The target is a universal stress protein from Roseobacteraceae, possibly a single domain of it.

Target sequence: MEVMTKTVLCAIDGSLHDQEAIRLSVAIAAGMDAKLNLLAVDHVNFDGRSAPVHELGHQKVQELLTKSRDIAIEAGCPDPRMTAVAGRDIARAILNYAEEQHVDHIVLGTGEKMFVERLLIGSVSHDVVLGAHCGVSVAR

The starting design is an 86-residue minibinder: MSEEEEGDWFLVREIDRYDNGKRDNFITFKIGGIVLVEIRVKGNSIELLEKQDLPESLKRLIKRHVREYFKDEPELVADLKFRRRR

This is the structural model for those sequences.
Amino acid sequence: MEVMTKTVLCAIDGSLHDQEAIRLSVAIAAGMDAKLNLLAVDHVNFDGRSAPVHELGHQKVQELLTKSRDIAIEAGCPDPRMTAVAGRDIARAILNYAEEQHVDHIVLGTGEKMFVERLLIGSVSHDVVLGAHCGVSVAR
Amino acid sequence: MSEEEEGDWFLVREIDRYDNGKRDNFITFKIGGIVLVEIRVKGNSIELLEKQDLPESLKRLIKRHVREYFKDEPELVADLKFRRRR
Repeated sequence: MEVMTKTVLCAIDGSLHDQEAIRLSVAIAAGMDAKLNLLAVDHVNFDGRSAPVHELGHQKVQELLTKSRDIAIEAGCPDPRMTAVAGRDIARAILNYAEEQHVDHIVLGTGEKMFVERLLIGSVSHDVVLGAHCGVSVAR
Repeated sequence: MSEEEEGDWFLVREIDRYDNGKRDNFITFKIGGIVLVEIRVKGNSIELLEKQDLPESLKRLIKRHVREYFKDEPELVADLKFRRRR
């Protein structure tokens, strides 16, 4: 087996754009002959003294990963990998994970929720694009 | 340890592999890239496995994070206990 299997990372957060991000990531992974990693991201609001607040939590993360896996399989990726990260700075969490796993390409949704659909790139996508050492695609 | 926890990142990593039940479905609680606790869900309970010596203030903080992460499964976190064995 080759030493340098390429990896595409698709970050998902439960937003309406997850489906398009997953489909794009499957297409990119196929074109690169790469494996696909689905990464559920769970925002944590924690300032050191207050109780932490996870936007999703364990149950919703598991549901999100299961739904996303099914979308990836239907789109043509039969064996996506799945994991999750939680943290205060999601862009940093994505970038750190991508570096740890030697990711060759990152796919994101726009990061916009339904009620704020006119923004071209959200702050998470902006920070990931600026900080990544690999290619980044943003799905709409 | 408690003097370093302010503002630190908390990374919860789940490894969920569906190769016919051969998965290691575990979560790590980290501060500054250092694994402090391994979290395993076993049936209706959670095992918190210490990966280093933890002061009581840090154990209390970790329990708060674990309870919040499993907020939709309160029975799992009703009686959280730390263990020293891996």

Its first strand lies along the target, with binder Trp9, Leu11 and Val12 against target Arg88, Val85 and Ala86, respectively. Its second helix and the following loop, from Leu61 to Glu73, meet a target loop carrying Phe46, Pro52 and His54, along with the start of a helix at His58. All structures and binding effects described here are computed predictions, not measurements.

## Step 1: Lys71

What does arginine in place of Lys71, in the loop after the binder's second helix, do?

Result: It is expected to help, and the variant becomes the parent sequence, the best so far, on which further mutations are made. Lysine hydrogen-bonds to the backbone of target His54; arginine, with more donor groups, reaches the backbone of Leu56 too. Binder Glu68 gains a hydrogen bond to His54, while binder Arg64 loses one to target Ser50.

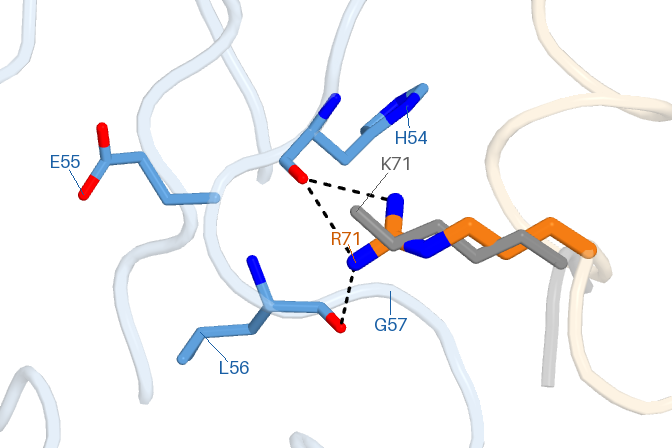
Arginine in place of binder Lys71 near target His54 and Leu56, with the old side chain gray, the new one orange and target residues blue. The close-ups each come from a single predicted structure, whose polar contacts are dashed; the description keeps to bonds found in a majority of the models.

## Step 2: Glu68

How does the binder's second helix respond to glycine in place of Glu68?

Result: Binding is expected to stay about the same, and the parent sequence stands. Glutamate rests on target Pro52, Val53 and His54 and hydrogen-bonds to His54, whereas glycine only grazes this loop. Binder Arg71 also comes near the like charge of target Lys60. The contacts do not explain why these changes cost so little.

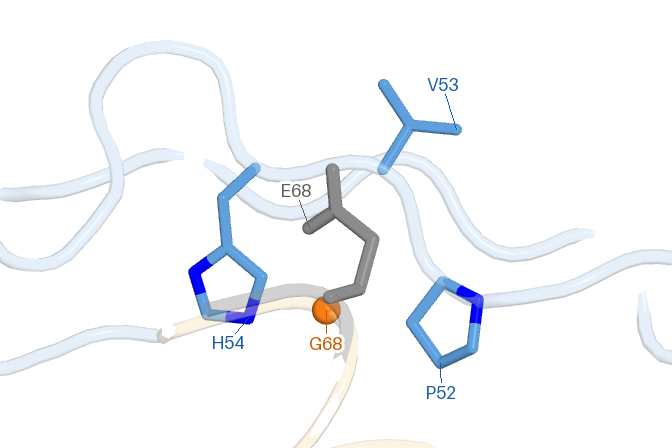
Glycine in place of binder Glu68, beside target Pro52, Val53 and His54.

## Step 3: Tyr69

What follows from glutamine in place of Tyr69, in the same helix?

Result: This is expected to hurt badly and is dropped. Tyrosine lies against target His54, Gly57 and His58 and shares a backbone hydrogen bond with His58. With glutamine, the binder has no reliable placement, suggesting that a flexible polar chain cannot replace the ring's broad packing surface.

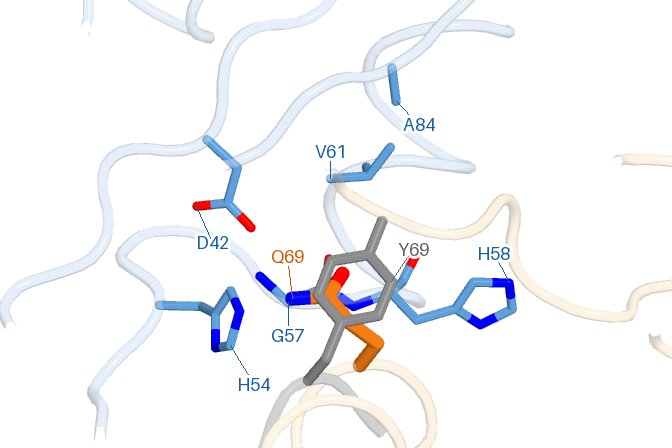
Glutamine in place of binder Tyr69, overlaid on the parent's pose near target His54, Gly57 and His58.

## Step 4: Glu14

What happens with arginine in place of Glu14, on the binder's first strand?

Result: The charge reversal is expected to hurt, so glutamate stays. It only brushes target Met82, Thr83 and Tyr97, while arginine leans on Gln62. Binder Glu68, however, loses its hydrogen bonds to target His54, so the new contact may come at the price of a poorer fit elsewhere.

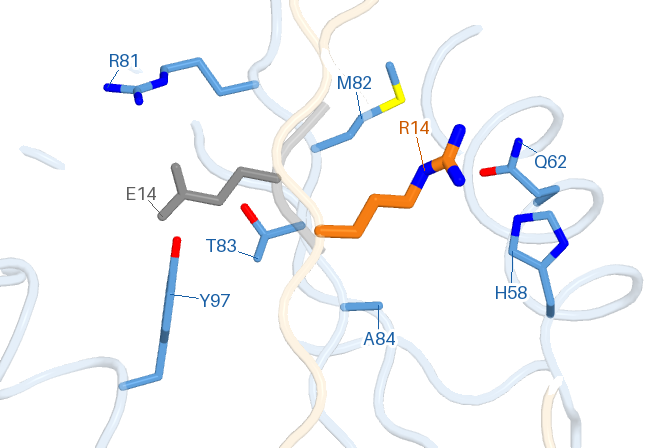
Arginine in place of binder Glu14, with target Gln62, Met82, Thr83 and Tyr97.

## Step 5: Asp8

How does histidine in place of Asp8, in the binder's first helix, fare?

Result: It is expected to hurt and is not kept. Aspartate makes slight contact with target Arg88, whereas histidine settles against Phe46. Losing a negative charge near arginine might matter, but the contacts offer no clear explanation.

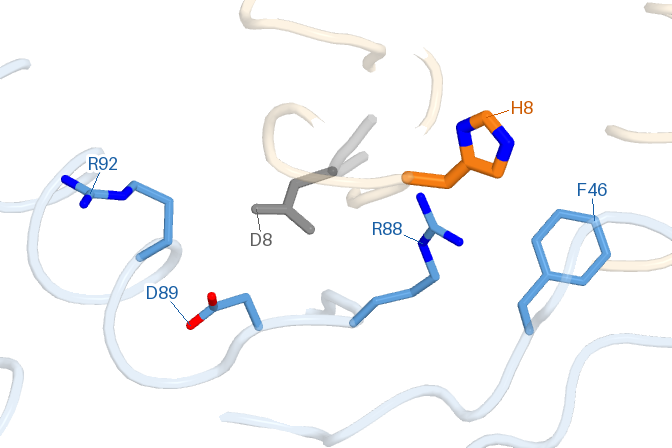
Histidine in place of binder Asp8, near target Phe46 and Arg88.

## Step 6: Phe70

What is the effect of histidine in place of Phe70, in the binder's second helix?

Result: The swap is expected to hurt, leaving the parent sequence unchanged. Phenylalanine sits against target His58, and the variant cannot be placed with confidence. A smaller, more polar ring probably makes a poorer packing partner.

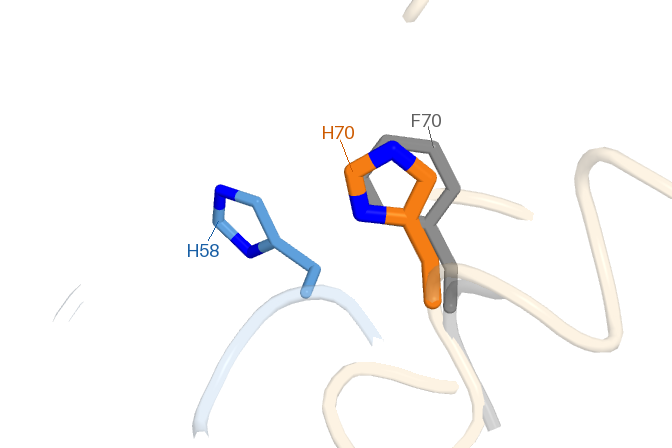
Histidine in place of binder Phe70, next to target His58.

## Step 7: Glu68

What about aspartate in place of the binder's Glu68?

Result: This mutation is expected to help and is carried forward. Aspartate keeps the packing on target Pro52 and Val53 and the hydrogen bonds to His54, though it no longer packs on His54. The shorter chain may make those bonds with less flexibility to give up. Since glycine is about neutral, the advantage may lie in this particular fit.

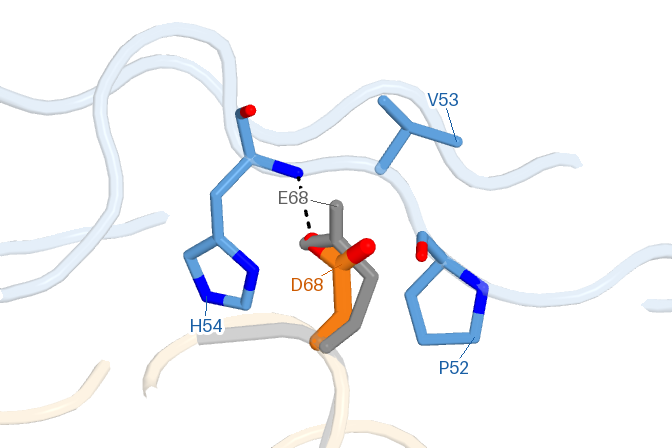
Aspartate in place of binder Glu68, beside target Pro52, Val53 and His54.

## Step 8: Arg13

What does glutamate in place of Arg13 do on the binder's first strand?

Result: It is expected to help, and it joins the parent sequence. Arginine offers only a backbone hydrogen bond to target Ala84. Glutamate keeps this and adds hydrogen bonds to His58 and Gln62, both suitable partners for a carboxylate. The strand also seems better seated: binder Phe10 now meets target Ala93, binder Val12 rests on target Tyr97, and binder Glu14 hydrogen-bonds to that tyrosine.

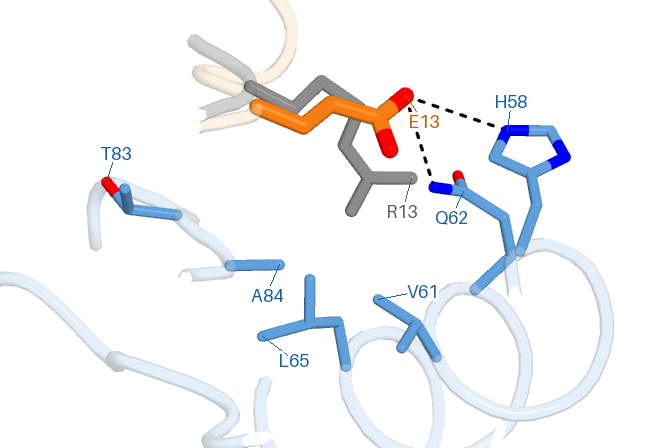
Glutamate in place of binder Arg13, with target His58, Gln62 and Ala84.

## Step 9: Asp8

How does the design take leucine in place of the binder's Asp8?

Result: Leucine is expected to hurt greatly and is discarded. Aspartate now skims target Arg92 and Asn96, while leucine skims Phe46 and Arg88. Binder Phe10 leaves target Ala93 for His54 and a backbone bond with Ala86, and binder Val12 loses target Val85 and Tyr97. The damage probably comes from this reseating of the strand.

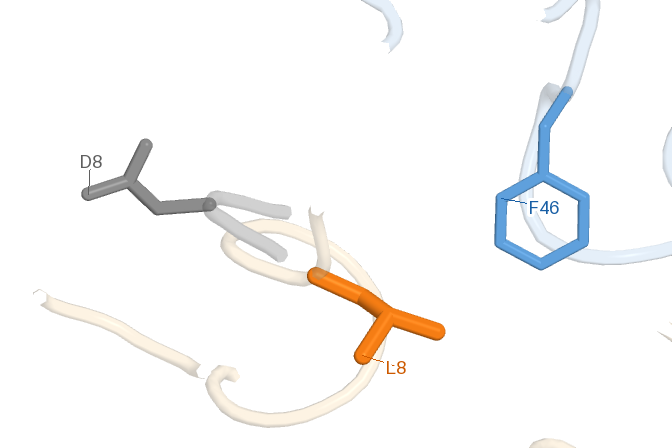
Leucine in place of binder Asp8 near target Phe46, with the parent overlaid on the variant's pose.

## Step 10: Glu13

What comes of tyrosine in place of the binder's Glu13?

Result: The change is expected to hurt, and glutamate remains. Tyrosine keeps the backbone bond to target Ala84 and packs against that residue, but the hydrogen bonds to His58 and Gln62 vanish, as does the one from binder Glu14 to target Tyr97. Added packing apparently cannot repay these polar contacts.

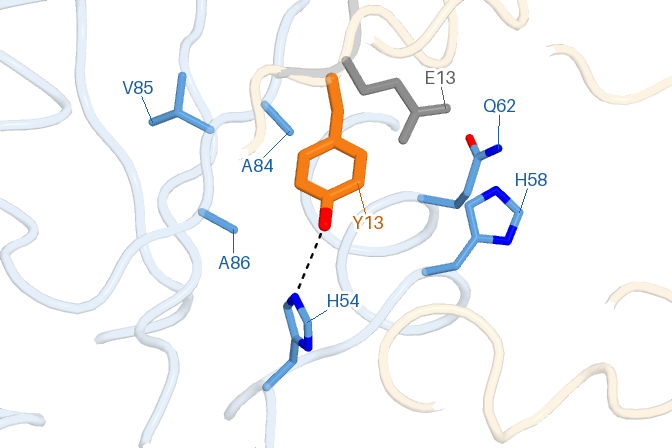
Tyrosine in place of binder Glu13, with target His58, Gln62 and Ala84.

## Step 11: Asp8, Phe70 and Glu73

What if the binder has alanine in place of Asp8, histidine in place of Phe70 and leucine in place of Glu73?

Result: Together they are expected to hurt severely, and none is kept. No dependable pose emerges. In the parent, Asp8 lightly touches target Arg92 and Asn96, Phe70 packs on target His58, and the loop residue Glu73 hydrogen-bonds to His58, which leucine's side chain cannot do. His70 is unfavorable alone, but the blame here cannot be apportioned.

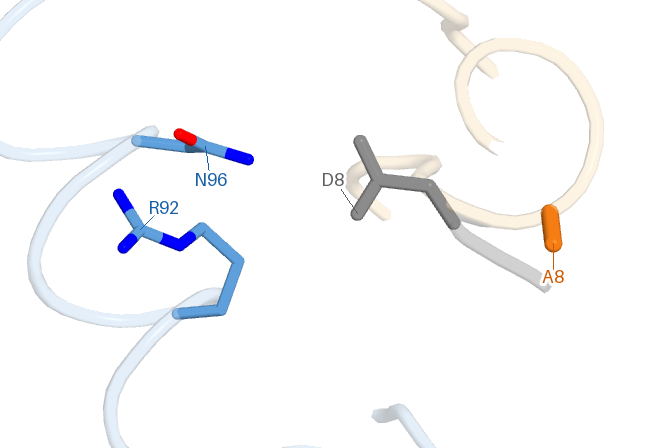
Alanine in place of binder Asp8, overlaid on the parent's pose near target Arg92 and Asn96.

## Step 12: Asp68

How does proline in place of the binder's Asp68 fare?

Result: It is expected to hurt a great deal and is set aside. Aspartate engages target Pro52, Val53 and His54; with proline, the binder's position is uncertain. Glycine lacks the same hydrogen-bonding side chain yet is tolerated, so the likelier cause is that proline, rigid and without a backbone NH, distorts the helix.

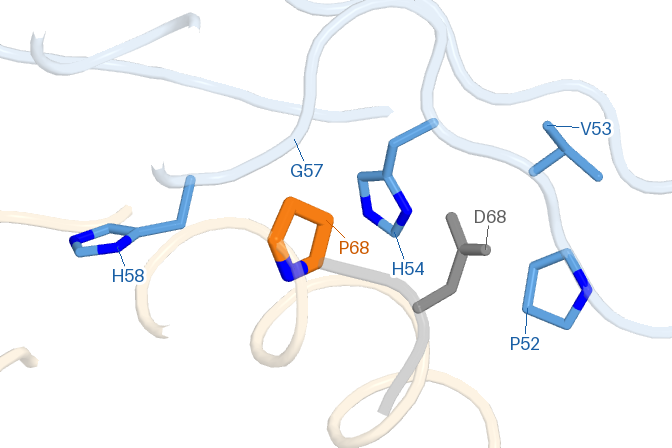
Proline in place of binder Asp68, overlaid on the parent's pose near target Pro52, Val53 and His54.

## Step 13: Glu13, Leu61 and Arg71

What happens to the binder with isoleucine in place of Glu13, glutamate in place of Leu61 and tyrosine in place of Arg71?

Result: The combination is expected to hurt sharply, so the parent sequence stays. Ile13 keeps the backbone bond to target Ala84 and packs there, but loses His58 and Gln62. In the second helix, Glu61 gives up leucine's hydrophobic contact with target Phe46. Tyr71 bonds to the backbone of target Leu56 and rests on Gly57, but loses His54. Binder Tyr69 gains target Val61, while binder Glu14 loses target Tyr97. Any of the three mutations could contribute.

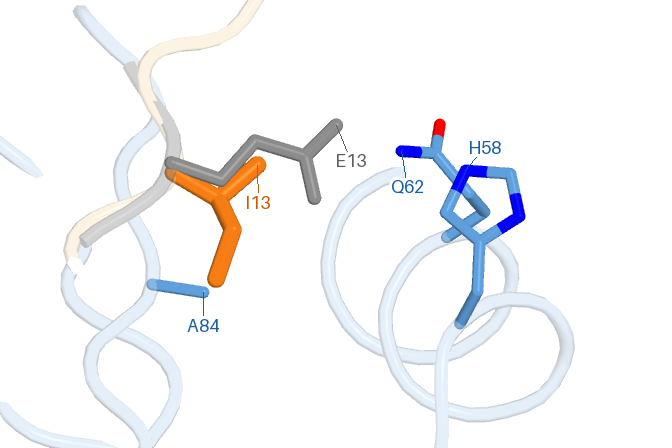
Isoleucine in place of binder Glu13, with target His58, Gln62 and Ala84.

## Step 14: Phe70

What does aspartate in place of the binder's Phe70 do?

Result: Aspartate is expected to hurt badly and is not adopted. The ring that covers target His58 is gone, and no trustworthy pose is found. Taken with the histidine result, this suggests that the position needs a large nonpolar surface.

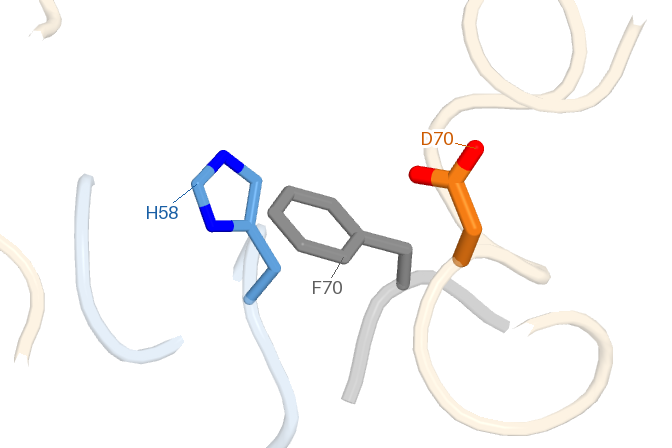
Aspartate in place of binder Phe70, next to target His58.

## Step 15: Glu14, Asp68 and Tyr69

How does the binder do with leucine in place of Glu14, leucine in place of Asp68 and alanine in place of Tyr69?

Result: The set is expected to hurt heavily and is dropped. It removes the side chains that hydrogen-bond to target Tyr97 and His54, along with the ring lying on His54, Gly57 and His58, and the binder cannot be reliably positioned. Step 3 makes the loss of Tyr69 a suspect, but no mutation is isolated here.

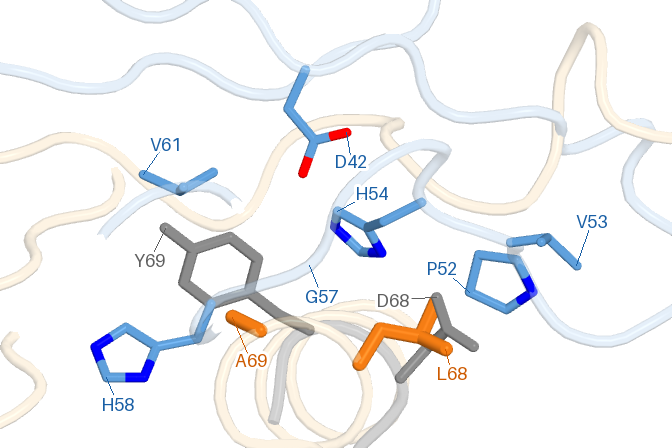
Alanine in place of binder Tyr69 and leucine in place of Asp68, overlaid on the parent's pose near target Pro52, His54 and His58.

## Step 16: Arg71

What is the effect of lysine in place of the binder's Arg71?

Result: The reversal is expected to make little difference, and arginine is retained. Lysine keeps the backbone bond to target His54 and loses the one to Leu56. That second bond evidently matters little in this parent sequence, despite the gain in step 1.

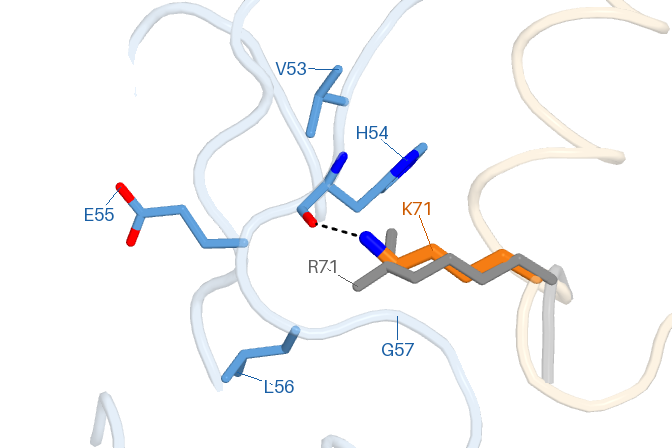
Lysine in place of binder Arg71, near target His54 and Leu56.

## Step 17: Arg71

And what of serine in place of the binder's Arg71?

Result: Serine is expected to hurt greatly and is discarded. Arginine's bonds to target His54 and Leu56 give way to no lasting contact, and binder Glu14 loses its bond to target Tyr97. Serine is probably too short to reach the backbone that both arginine and lysine hold.

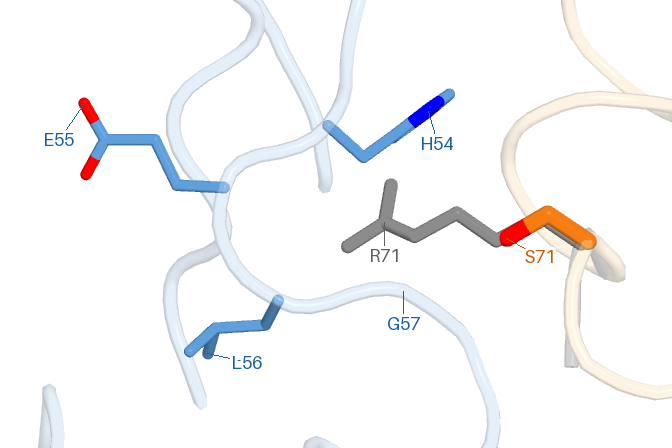
Serine in place of binder Arg71, near target His54 and Leu56.

## Step 18: Asp8, Trp9 and Gly33

What follows when the binder has glutamine in place of Asp8, methionine in place of Trp9 and leucine in place of Gly33?

Result: The trio is expected to help, and all three are carried forward. Gln8 packs against target Arg92, which aspartate only brushes. On the first strand, Trp9's packing on target Val44, Phe46 and Gly87 gives way to methionine's light contact with Ala86, Gly87 and Arg88. In a binder loop, Leu33 rests on target Asn96 and Glu100, where glycine scarcely reaches Glu100. New packing on this target helix may outweigh the lost ring, but no single mutation can be credited.

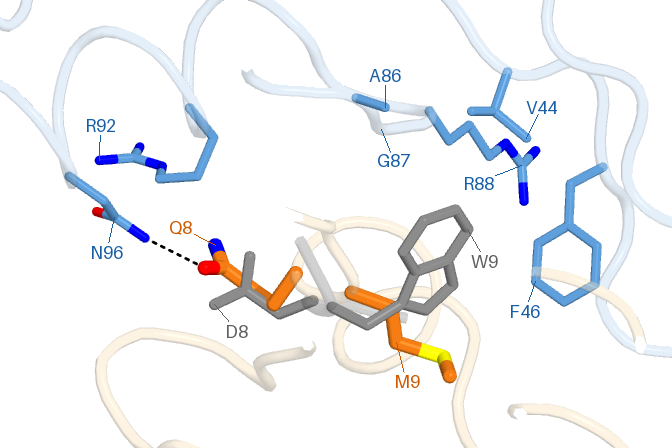
Methionine in place of binder Trp9 and glutamine in place of Asp8, with target Phe46, Gly87, Arg88 and Arg92.

## The overall best

The best design is the one from step 18: MSEEEEGQMFLVEEIDRYDNGKRDNFITFKIGLIVLVEIRVKGNSIELLEKQDLPESLKRLIKRHVRDYFRDEPELVADLKFRRRR

It differs from the start at Gln8, Met9, Glu13, Leu33, Asp68 and Arg71. It is predicted to bind far better, with a confidently modelled interface.

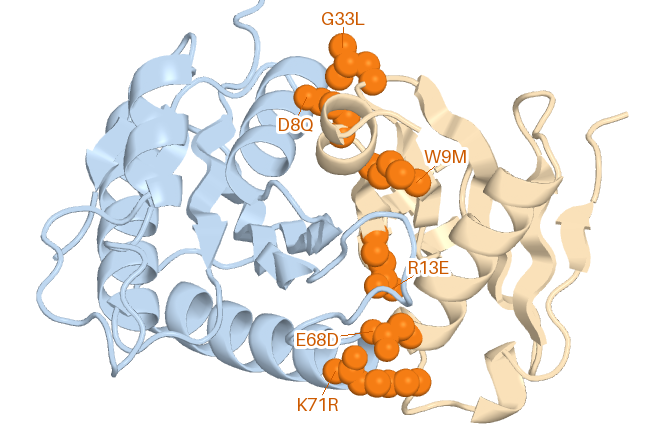
The whole final complex, with the target pale blue, the binder pale orange and side chains that differ from the start as orange spheres.

## What this target wants

Around target His54 and His58, the predictions favor large aromatic rings at binder positions 69 and 70, and a long, positively charged donor at 71, arginine or lysine, that reaches the target's loop backbone. Aspartate is preferred at 68, although glycine does about as well as glutamate.

Along the target strand from Met82 to Ala86, the final model pairs backbones through binder Leu11, Glu13 and Ile15. The predictions favor glutamate at 13, bonding to target His58, and keeping Glu14, which bonds to target Tyr97. Binder Phe10 and Val12 add nonpolar packing. Gln8, Met9 and Leu33 are favored only as a set. Salt bridges from binder Glu6 to target Arg88 and from binder Lys30 to target Glu100 appear in the model but are untested.

The predictions argue against proline at 68, smaller polar side chains at 69 or 70, serine at 71, tyrosine at 13, arginine at 13 or 14, and histidine or leucine at 8. They favor an added contact most consistently when the rest of the interface stays seated.